Researcher: The target is a bacterial MaoC-like domain-containing protein.

Target sequence: MPEAKRFIGPSARFLEDFTVGERLVTQGRTVTQADGLFWAMYSGDMNPMHVDYDFAAKHGLFGGAFPPGLASIGIASGLMERLGLSAGTGLAIIEQTIRYKTPVLFGDTIRLELVVSEIRPHAVKPQGKVTFDYQIIKGDDEVAIEGEWRWLFASRAVTEGDG

Starting minibinder: GDDDDDDDDDGEDSEEERAARLWAASQEIAGAVVKQLKKKKKKGEKPTDEEIEKMAQKHIDEYFKNDKKVTKEEKAYVFKYLIKVANLYLSN

Folding the sequences together gives this model.
Amino acid sequence: MPEAKRFIGPSARFLEDFTVGERLVTQGRTVTQADGLFWAMYSGDMNPMHVDYDFAAKHGLFGGAFPPGLASIGIASGLMERLGLSAGTGLAIIEQTIRYKTPVLFGDTIRLELVVSEIRPHAVKPQGKVTFDYQIIKGDDEVAIEGEWRWLFASRAVTEGDG
Amino acid sequence: GDDDDDDDDDGEDSEEERAARLWAASQEIAGAVVKQLKKKKKKGEKPTDEEIEKMAQKHIDEYFKNDKKVTKEEKAYVFKYLIKVANLYLSN
Repeated sequence: MPEAKRFIGPSARFLEDFTVGERLVTQGRTVTQADGLFWAMYSGDMNPMHVDYDFAAKHGLFGGAFPPGLASIGIASGLMERLGLSAGTGLAIIEQTIRYKTPVLFGDTIRLELVVSEIRPHAVKPQGKVTFDYQIIKGDDEVAIEGEWRWLFASRAVTEGDG
Repeated sequence: GDDDDDDDDDGEDSEEERAARLWAASQEIAGAVVKQLKKKKKKGEKPTDEEIEKMAQKHIDEYFKNDKKVTKEEKAYVFKYLIKVANLYLSN
């Protein structure tokens, strides 16, 4: 029986398809109270700042309950995936940094902006690292979260008998 | 030091091998250029076009300083790529 073809999405990129300096922008997505509750139930993060609206209103820095920061990171990763760039060609996220600048609150609409800051081909394997400088932006231009994402991508190079 | 063991006897690369090495070199040099531009941006500095060209040429020269086989045409290709990279990185 012939083997099934490997899935490669219609917008997927191999390592060689990226250009250093390139900017990528996602659609927006509004963060809702349902997102916050889902994250709490999924992750077990039941901190009263996220799930006890009376407590958060009285004692929180932002006048009410707010989604956990990691929920916003998860939503942003989904926004990146909607670009389709890693579907079938992304192998792993191998490193990320996260700096929280301003809060993402319920009702905020966020988007992800990325700049390709580094591409490092593997010396012998058909793969390489792509580093994205990313920003999660709310509203018109307020940077809420930023950092670097380092991904491993497949390369088109076919390697046989690598030394 | 030099790391070109499989080239010394015959001195001839396949076109595919040479293109792959040039592409990989371009990415490594581009990453170094962006790293330097990122540092300048954090300091609030805006490089001029002339400074960008000088930066690109310096990184090319350092990367290839001991490379006996790289051509002027290949260096010019890398230079052009680095200017594209810098302009993409700096555009906002």

Modeller: All structures and binding effects here come from prediction, not measurement.

Researcher: Binder Leu88, in helix 3, rests against target Gly21. What affinity change is expected for p.Leu88Asn?

Modeller: A predicted decrease. The mutant has no reliable docking position. Glycine leaves the target backbone exposed, and leucine probably covers it better than a small, polar amide can.

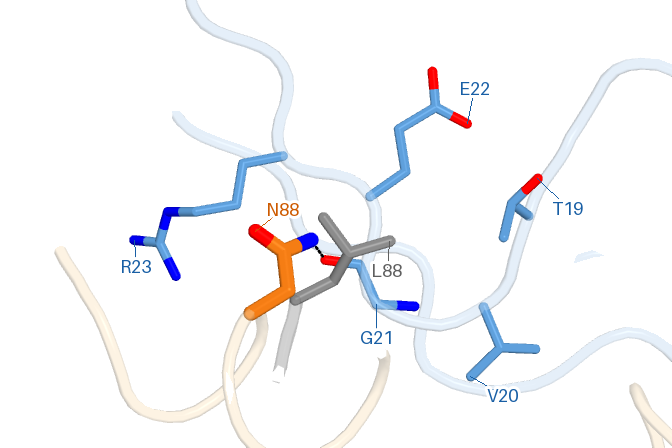
The p.Leu88Asn swap beside target Thr19 to Arg23, with the old side chain gray, the new one orange and target residues blue, as in all the close-ups. In every panel, a dashed line is a polar contact in that particular model; the text follows the consensus of the predictions, so the two can differ.

Researcher: Binder Lys84, also in helix 3, only grazes target Thr19. Should I prioritize p.Lys84Leu?

Modeller: No, predicted binding falls sharply, and the binder's placement becomes uncertain. So light a contact hardly explains that, though this edge may suit a flexible, charged side chain better than a greasy one.

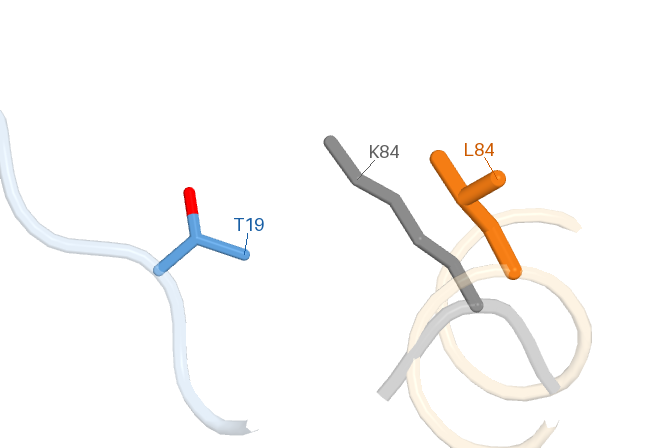
Position 84 with p.Lys84Leu, near target Thr19.

Researcher: Next door, binder Val85 packs against target Val20. Does p.Val85Tyr lose affinity?

Modeller: Yes, a great deal in the prediction, and no convincing complex emerges. The two valines probably make a snug hydrophobic fit with no room for a ring.

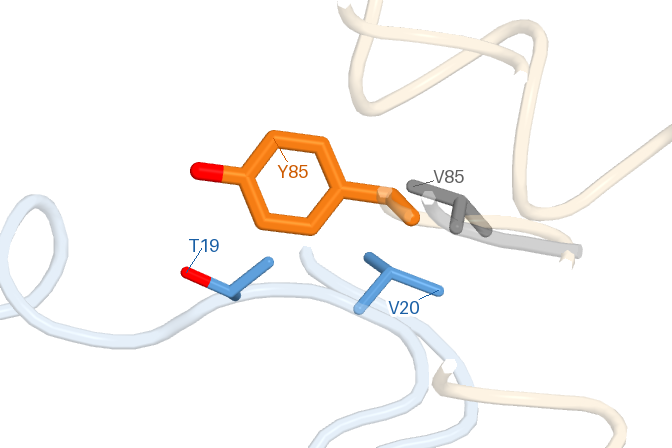
The p.Val85Tyr mutant laid onto the parent's pose, with target Thr19 and Val20.

Researcher: In helix 1, binder Trp23 lies against target Leu15, Glu16 and Pro121. If we introduce p.Trp23Met, should the binder improve?

Modeller: No, expect a steep decline, with no dependable bound arrangement. Flat aromatic rings stack well on proline, and flexible methionine probably cannot supply that surface.

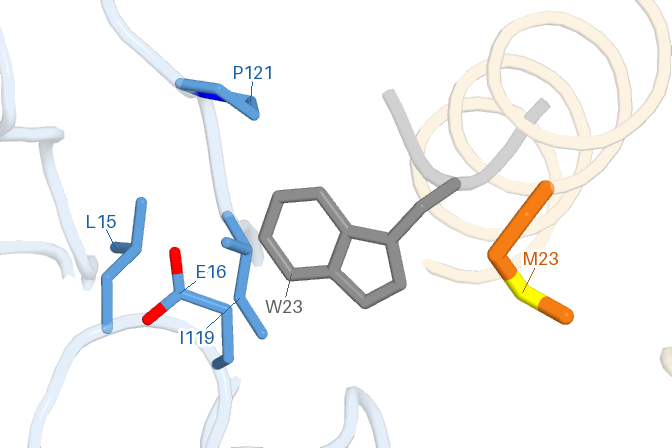
The p.Trp23Met swap among target Leu15, Glu16, Ile119 and Pro121.

Researcher: Binder Ala24 just brushes target Pro121. Would p.Ala24Leu be preferred over the parent sequence?

Modeller: No, the parent is predicted to bind far better, and the mutant cannot be placed with confidence. Leucine may crowd the proline and push helix 1 away.

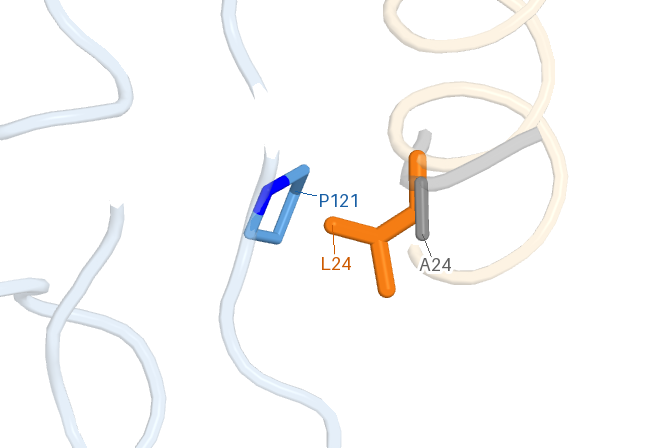
Target Pro121 beside the p.Ala24Leu swap.

Researcher: A turn along, binder Gln27 leans on target Ile119. Tighter or looser after p.Gln27Trp?

Modeller: Much looser, as modelled, with no trustworthy pose. Isoleucine might seem to invite a hydrophobic partner, but the indole is probably too bulky for the space glutamine occupies.

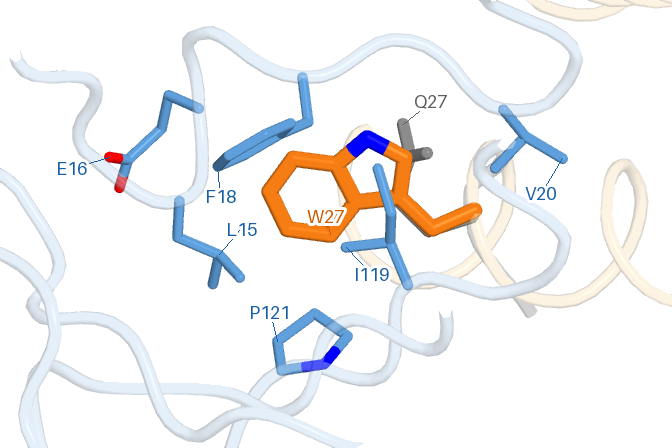
The p.Gln27Trp swap with target Leu15, Glu16, Phe18, Val20, Ile119 and Pro121.

Researcher: Binder Gly31, in helix 1, makes only glancing contact with target Ser117. What change do you expect from p.Gly31Ala?

Modeller: An increase in predicted affinity. Ala31 packs against target Glu118, and binder Asn92 now rests on target Arg23. The methyl probably fills a small gap, and alanine also favors a helix more than glycine does. This mutant becomes the parent sequence.

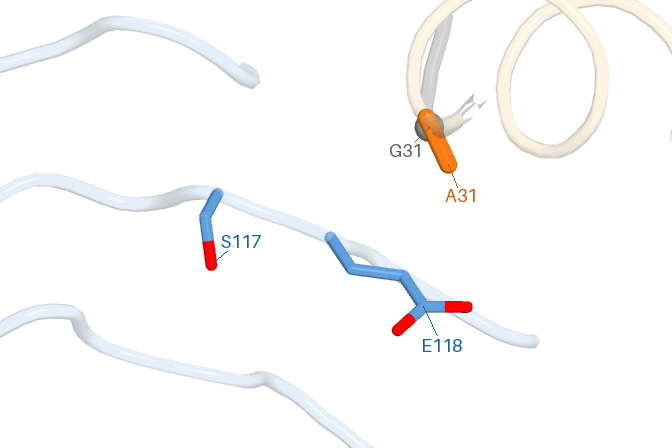
The p.Gly31Ala swap facing target Ser117 and Glu118.

Researcher: Back to binder Gln27, on target Ile119. Is p.Gln27Glu worth prioritizing?

Modeller: No, computed binding drops heavily. Glu27 keeps Ile119 and also reaches target Pro121, so lost contact is not the explanation. More likely, a negative charge is costly to bury against these nonpolar residues, with target Glu16 nearby.

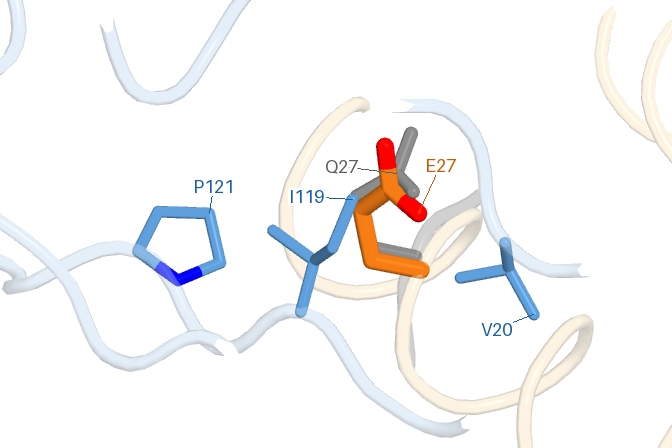
The p.Gln27Glu swap near target Val20, Ile119 and Pro121.

Researcher: In this parent, binder Trp23 touches target Leu15, Glu16, Ile119 and Pro121. Does p.Trp23Phe cost affinity?

Modeller: Yes, the prediction is weaker. Phe23 keeps those partners except Ile119. Binder Gln27 gains target Pro121, while binder Val34 loses target Ser117. The smaller ring may cover the patch less well while offering no polar group in return.

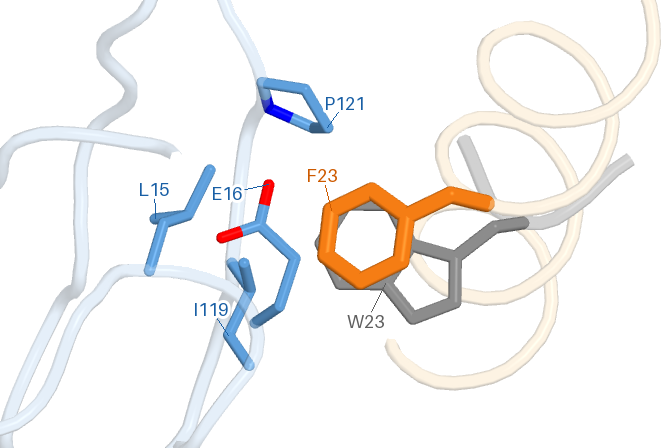
The p.Trp23Phe swap against target Leu15, Glu16, Ile119 and Pro121.

Researcher: With the same tryptophan and its partners as the starting point, should we expect p.Trp23Tyr to improve things?

Modeller: Yes, improvement is expected. Tyr23 retains only target Glu16 and Pro121. Binder Gln27 again reaches Pro121, and binder Lys41 comes close to the like-charged target Arg23. Those contacts do not explain the gain, but the comparison with phenylalanine points to the hydroxyl. A ring with a polar edge may suit the partly exposed site beside Glu16. The parent now carries Tyr23 and Ala31.

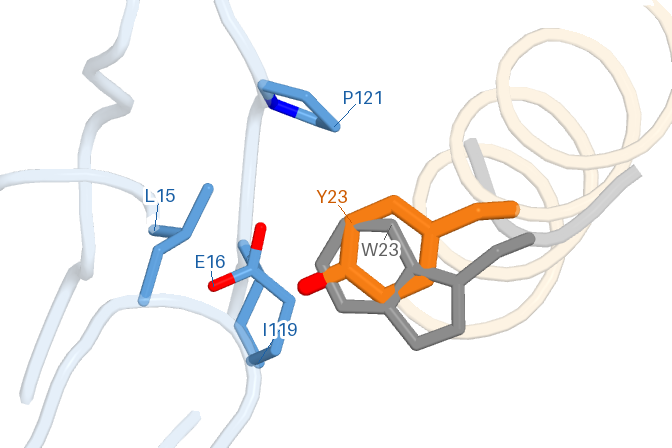
The p.Trp23Tyr swap with target Leu15, Glu16, Ile119 and Pro121.

Researcher: Binder Val85 still sits on target Val20. Would p.Val85Ile engage the target better than the parent?

Modeller: No, the parent is strongly favored in the prediction. Ile85 keeps Val20, binder Asn92 gains a hydrogen bond to the backbone of target Gly21, and Lys41 moves away from target Arg23. However, binder Leu88 loses its hold on target Thr19. As with tyrosine, added bulk here probably disturbs the seating of helix 3.

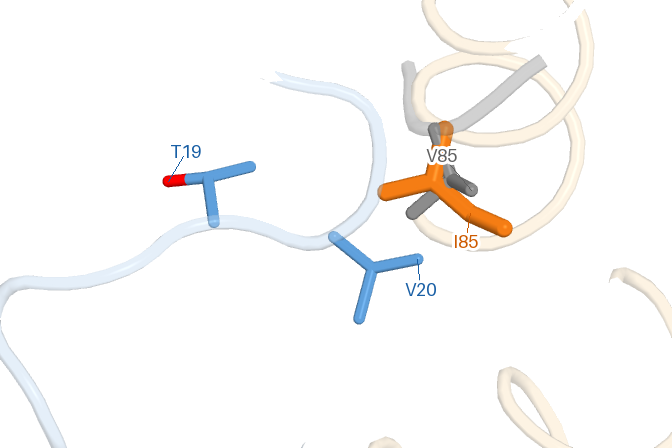
The p.Val85Ile swap opposite target Thr19 and Val20.

Researcher: Binder Tyr81, in helix 3, skims target Thr19 and Val20. Is binding tighter or looser with p.Tyr81Trp?

Modeller: Far looser by prediction, and the docking is no longer well defined. Tryptophan both enlarges the ring and removes the hydroxyl, so either could be responsible.

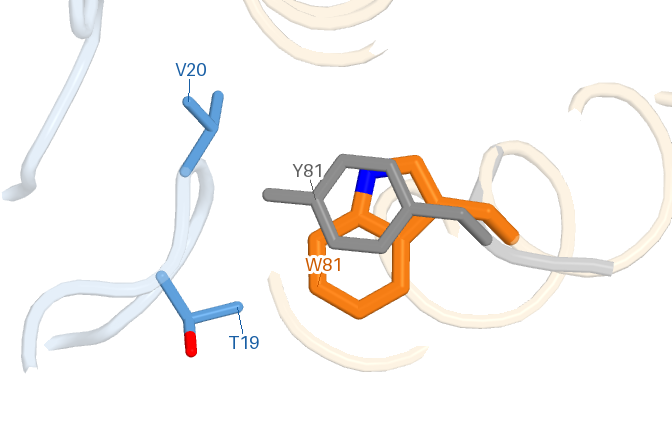
The p.Tyr81Trp swap beside target Thr19 and Val20.

Researcher: Binder Ala31 sits against target Glu118. How is affinity expected to change with p.Ala31Val?

Modeller: It decreases in the model, although Val31 still touches Glu118 and binder Lys41 leaves target Arg23. Branched valine is less comfortable in a helix and may overfill a gap that suits a methyl.

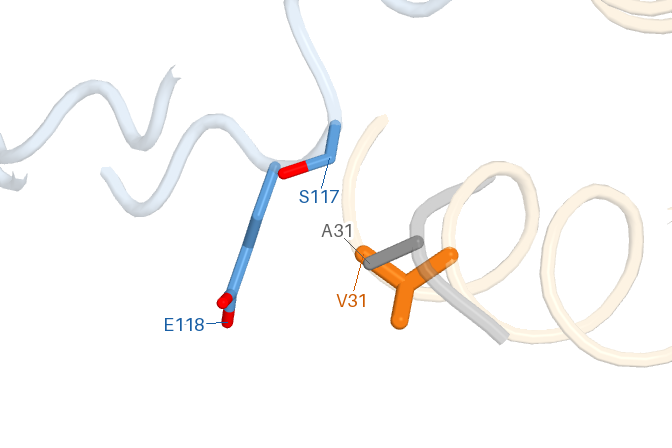
The p.Ala31Val swap near target Ser117 and Glu118.

Researcher: Returning to binder Tyr81 and its faint contact with target Thr19 and Val20, should I put p.Tyr81Phe high on my list?

Modeller: No, predicted binding falls a long way. Phe81 makes no lasting contact with the target. Both replacements here lack the hydroxyl, suggesting that it matters more than the parent's light contact implies.

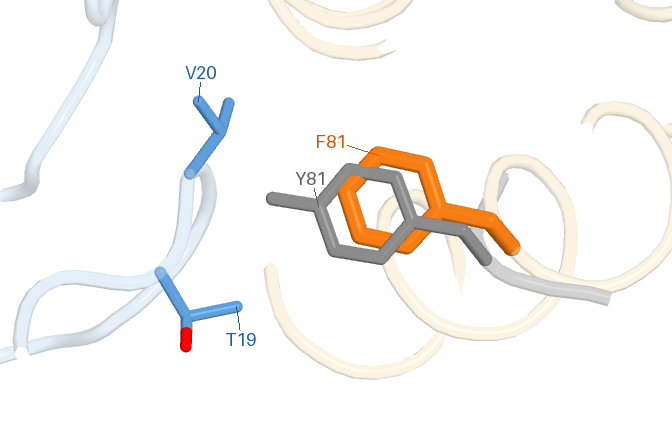
Target Thr19 and Val20 with the p.Tyr81Phe swap.

Researcher: Binder Lys41, in helix 1, sits near target Arg23, positive beside positive. Does p.Lys41Asn lose affinity?

Modeller: No, predicted affinity is about the same. Asn41 has no persistent target partner, and binder Tyr89 loses contact with target Gly21. The repulsion may be mild, or its relief offset by that loss. The parent keeps Lys41.

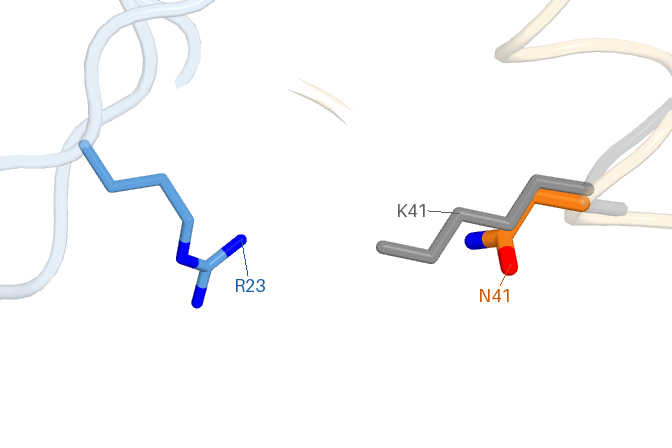
The p.Lys41Asn swap near target Arg23.

Researcher: Binder Asp7, in the acidic N-terminal loop, has no regular contact with the target. Would p.Asp7Gly bring an improvement?

Modeller: No, expect no meaningful change. Gly7 also stays clear of the target, and although binder Lys41 drifts from target Arg23, this loop position probably contributes little. The parent is unchanged.

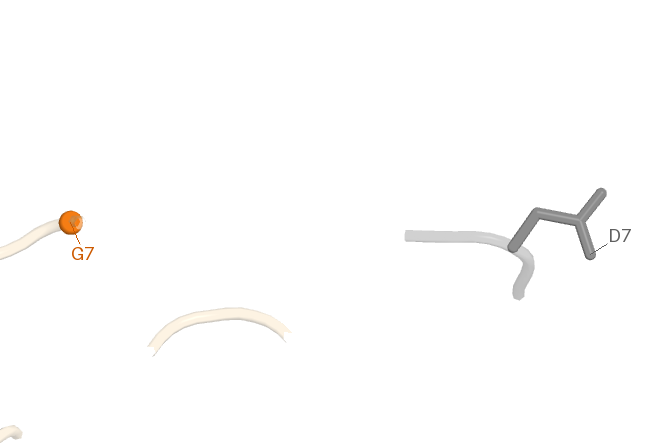
The p.Asp7Gly swap, with the old binder laid onto the new pose and no target residue close enough to draw.

Researcher: Binder Val34, in helix 1, contacts target Val20 and Ser117. Would p.Val34Tyr be preferred over the parent?

Modeller: Yes, it is predicted to bind far better. Tyr34 keeps both partners, extends over target Gly21, Val115 and Asp133, and hydrogen-bonds to Asp133. In helix 3, binder Tyr81 gains a hydrogen bond to the backbone of target Val20, and Lys84 settles on target Thr19. Binder Gln27 lets go of target Pro121, and Lys41 leaves target Arg23. The ring probably fills space that valine leaves empty over the strands, with its hydroxyl anchoring it at the far end. This swap is kept.

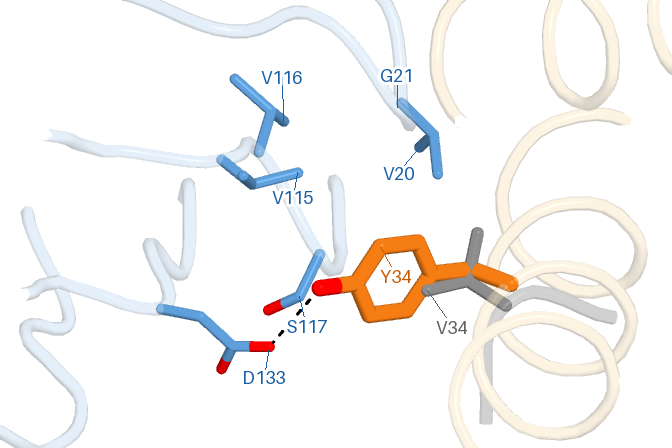
The p.Val34Tyr swap with target Val20, Gly21, Val115, Val116, Ser117 and Asp133.

Researcher: Which design comes out best overall?

Modeller: The one carrying p.Trp23Tyr + p.Gly31Ala + p.Val34Tyr. It has a confidently modelled interface and is predicted to bind far better than the starting design.

Final sequence: GDDDDDDDDDGEDSEEERAARLYAASQEIAAAVYKQLKKKKKKGEKPTDEEIEKMAQKHIDEYFKNDKKVTKEEKAYVFKYLIKVANLYLSN

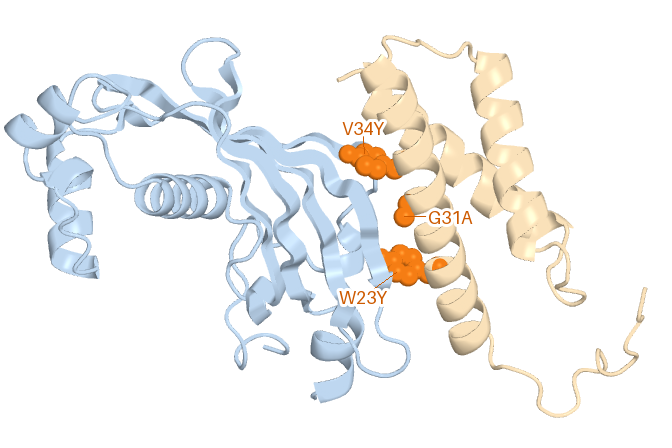
The final complex, with the target pale blue, the binder pale orange and side chains that differ from the start as orange spheres.

Researcher: What does this target want from a binder?

Modeller: The predictions favor two helices meeting around target Val20. On binder helix 1, they favor tyrosine at 34, spanning the strands to target Asp133, and tyrosine at 23, against target Glu16 and Pro121. Between these, neutral Gln27 suits target Ile119, and small alanines suit positions 24 and 31. Binder Ala30 on target Val20 and the salt bridge from binder Lys38 to target Asp133 also persist, though neither is varied here.

On helix 3, they favor the hydroxyl-bearing Tyr81 by the target's Val20 backbone, compact Val85 on its side chain, and Lys84 and Leu88 against target Thr19. Binder Tyr89, also unvaried, covers target Val115.

The predictions argue against extra bulk at 24, 27 or 85, anything beyond alanine's size at 31, a negative charge at 27, and methionine or phenylalanine at 23. They also disfavor leucine at 84, asparagine at 88 and losing the hydroxyl at 81, so even lightly touching residues deserve caution.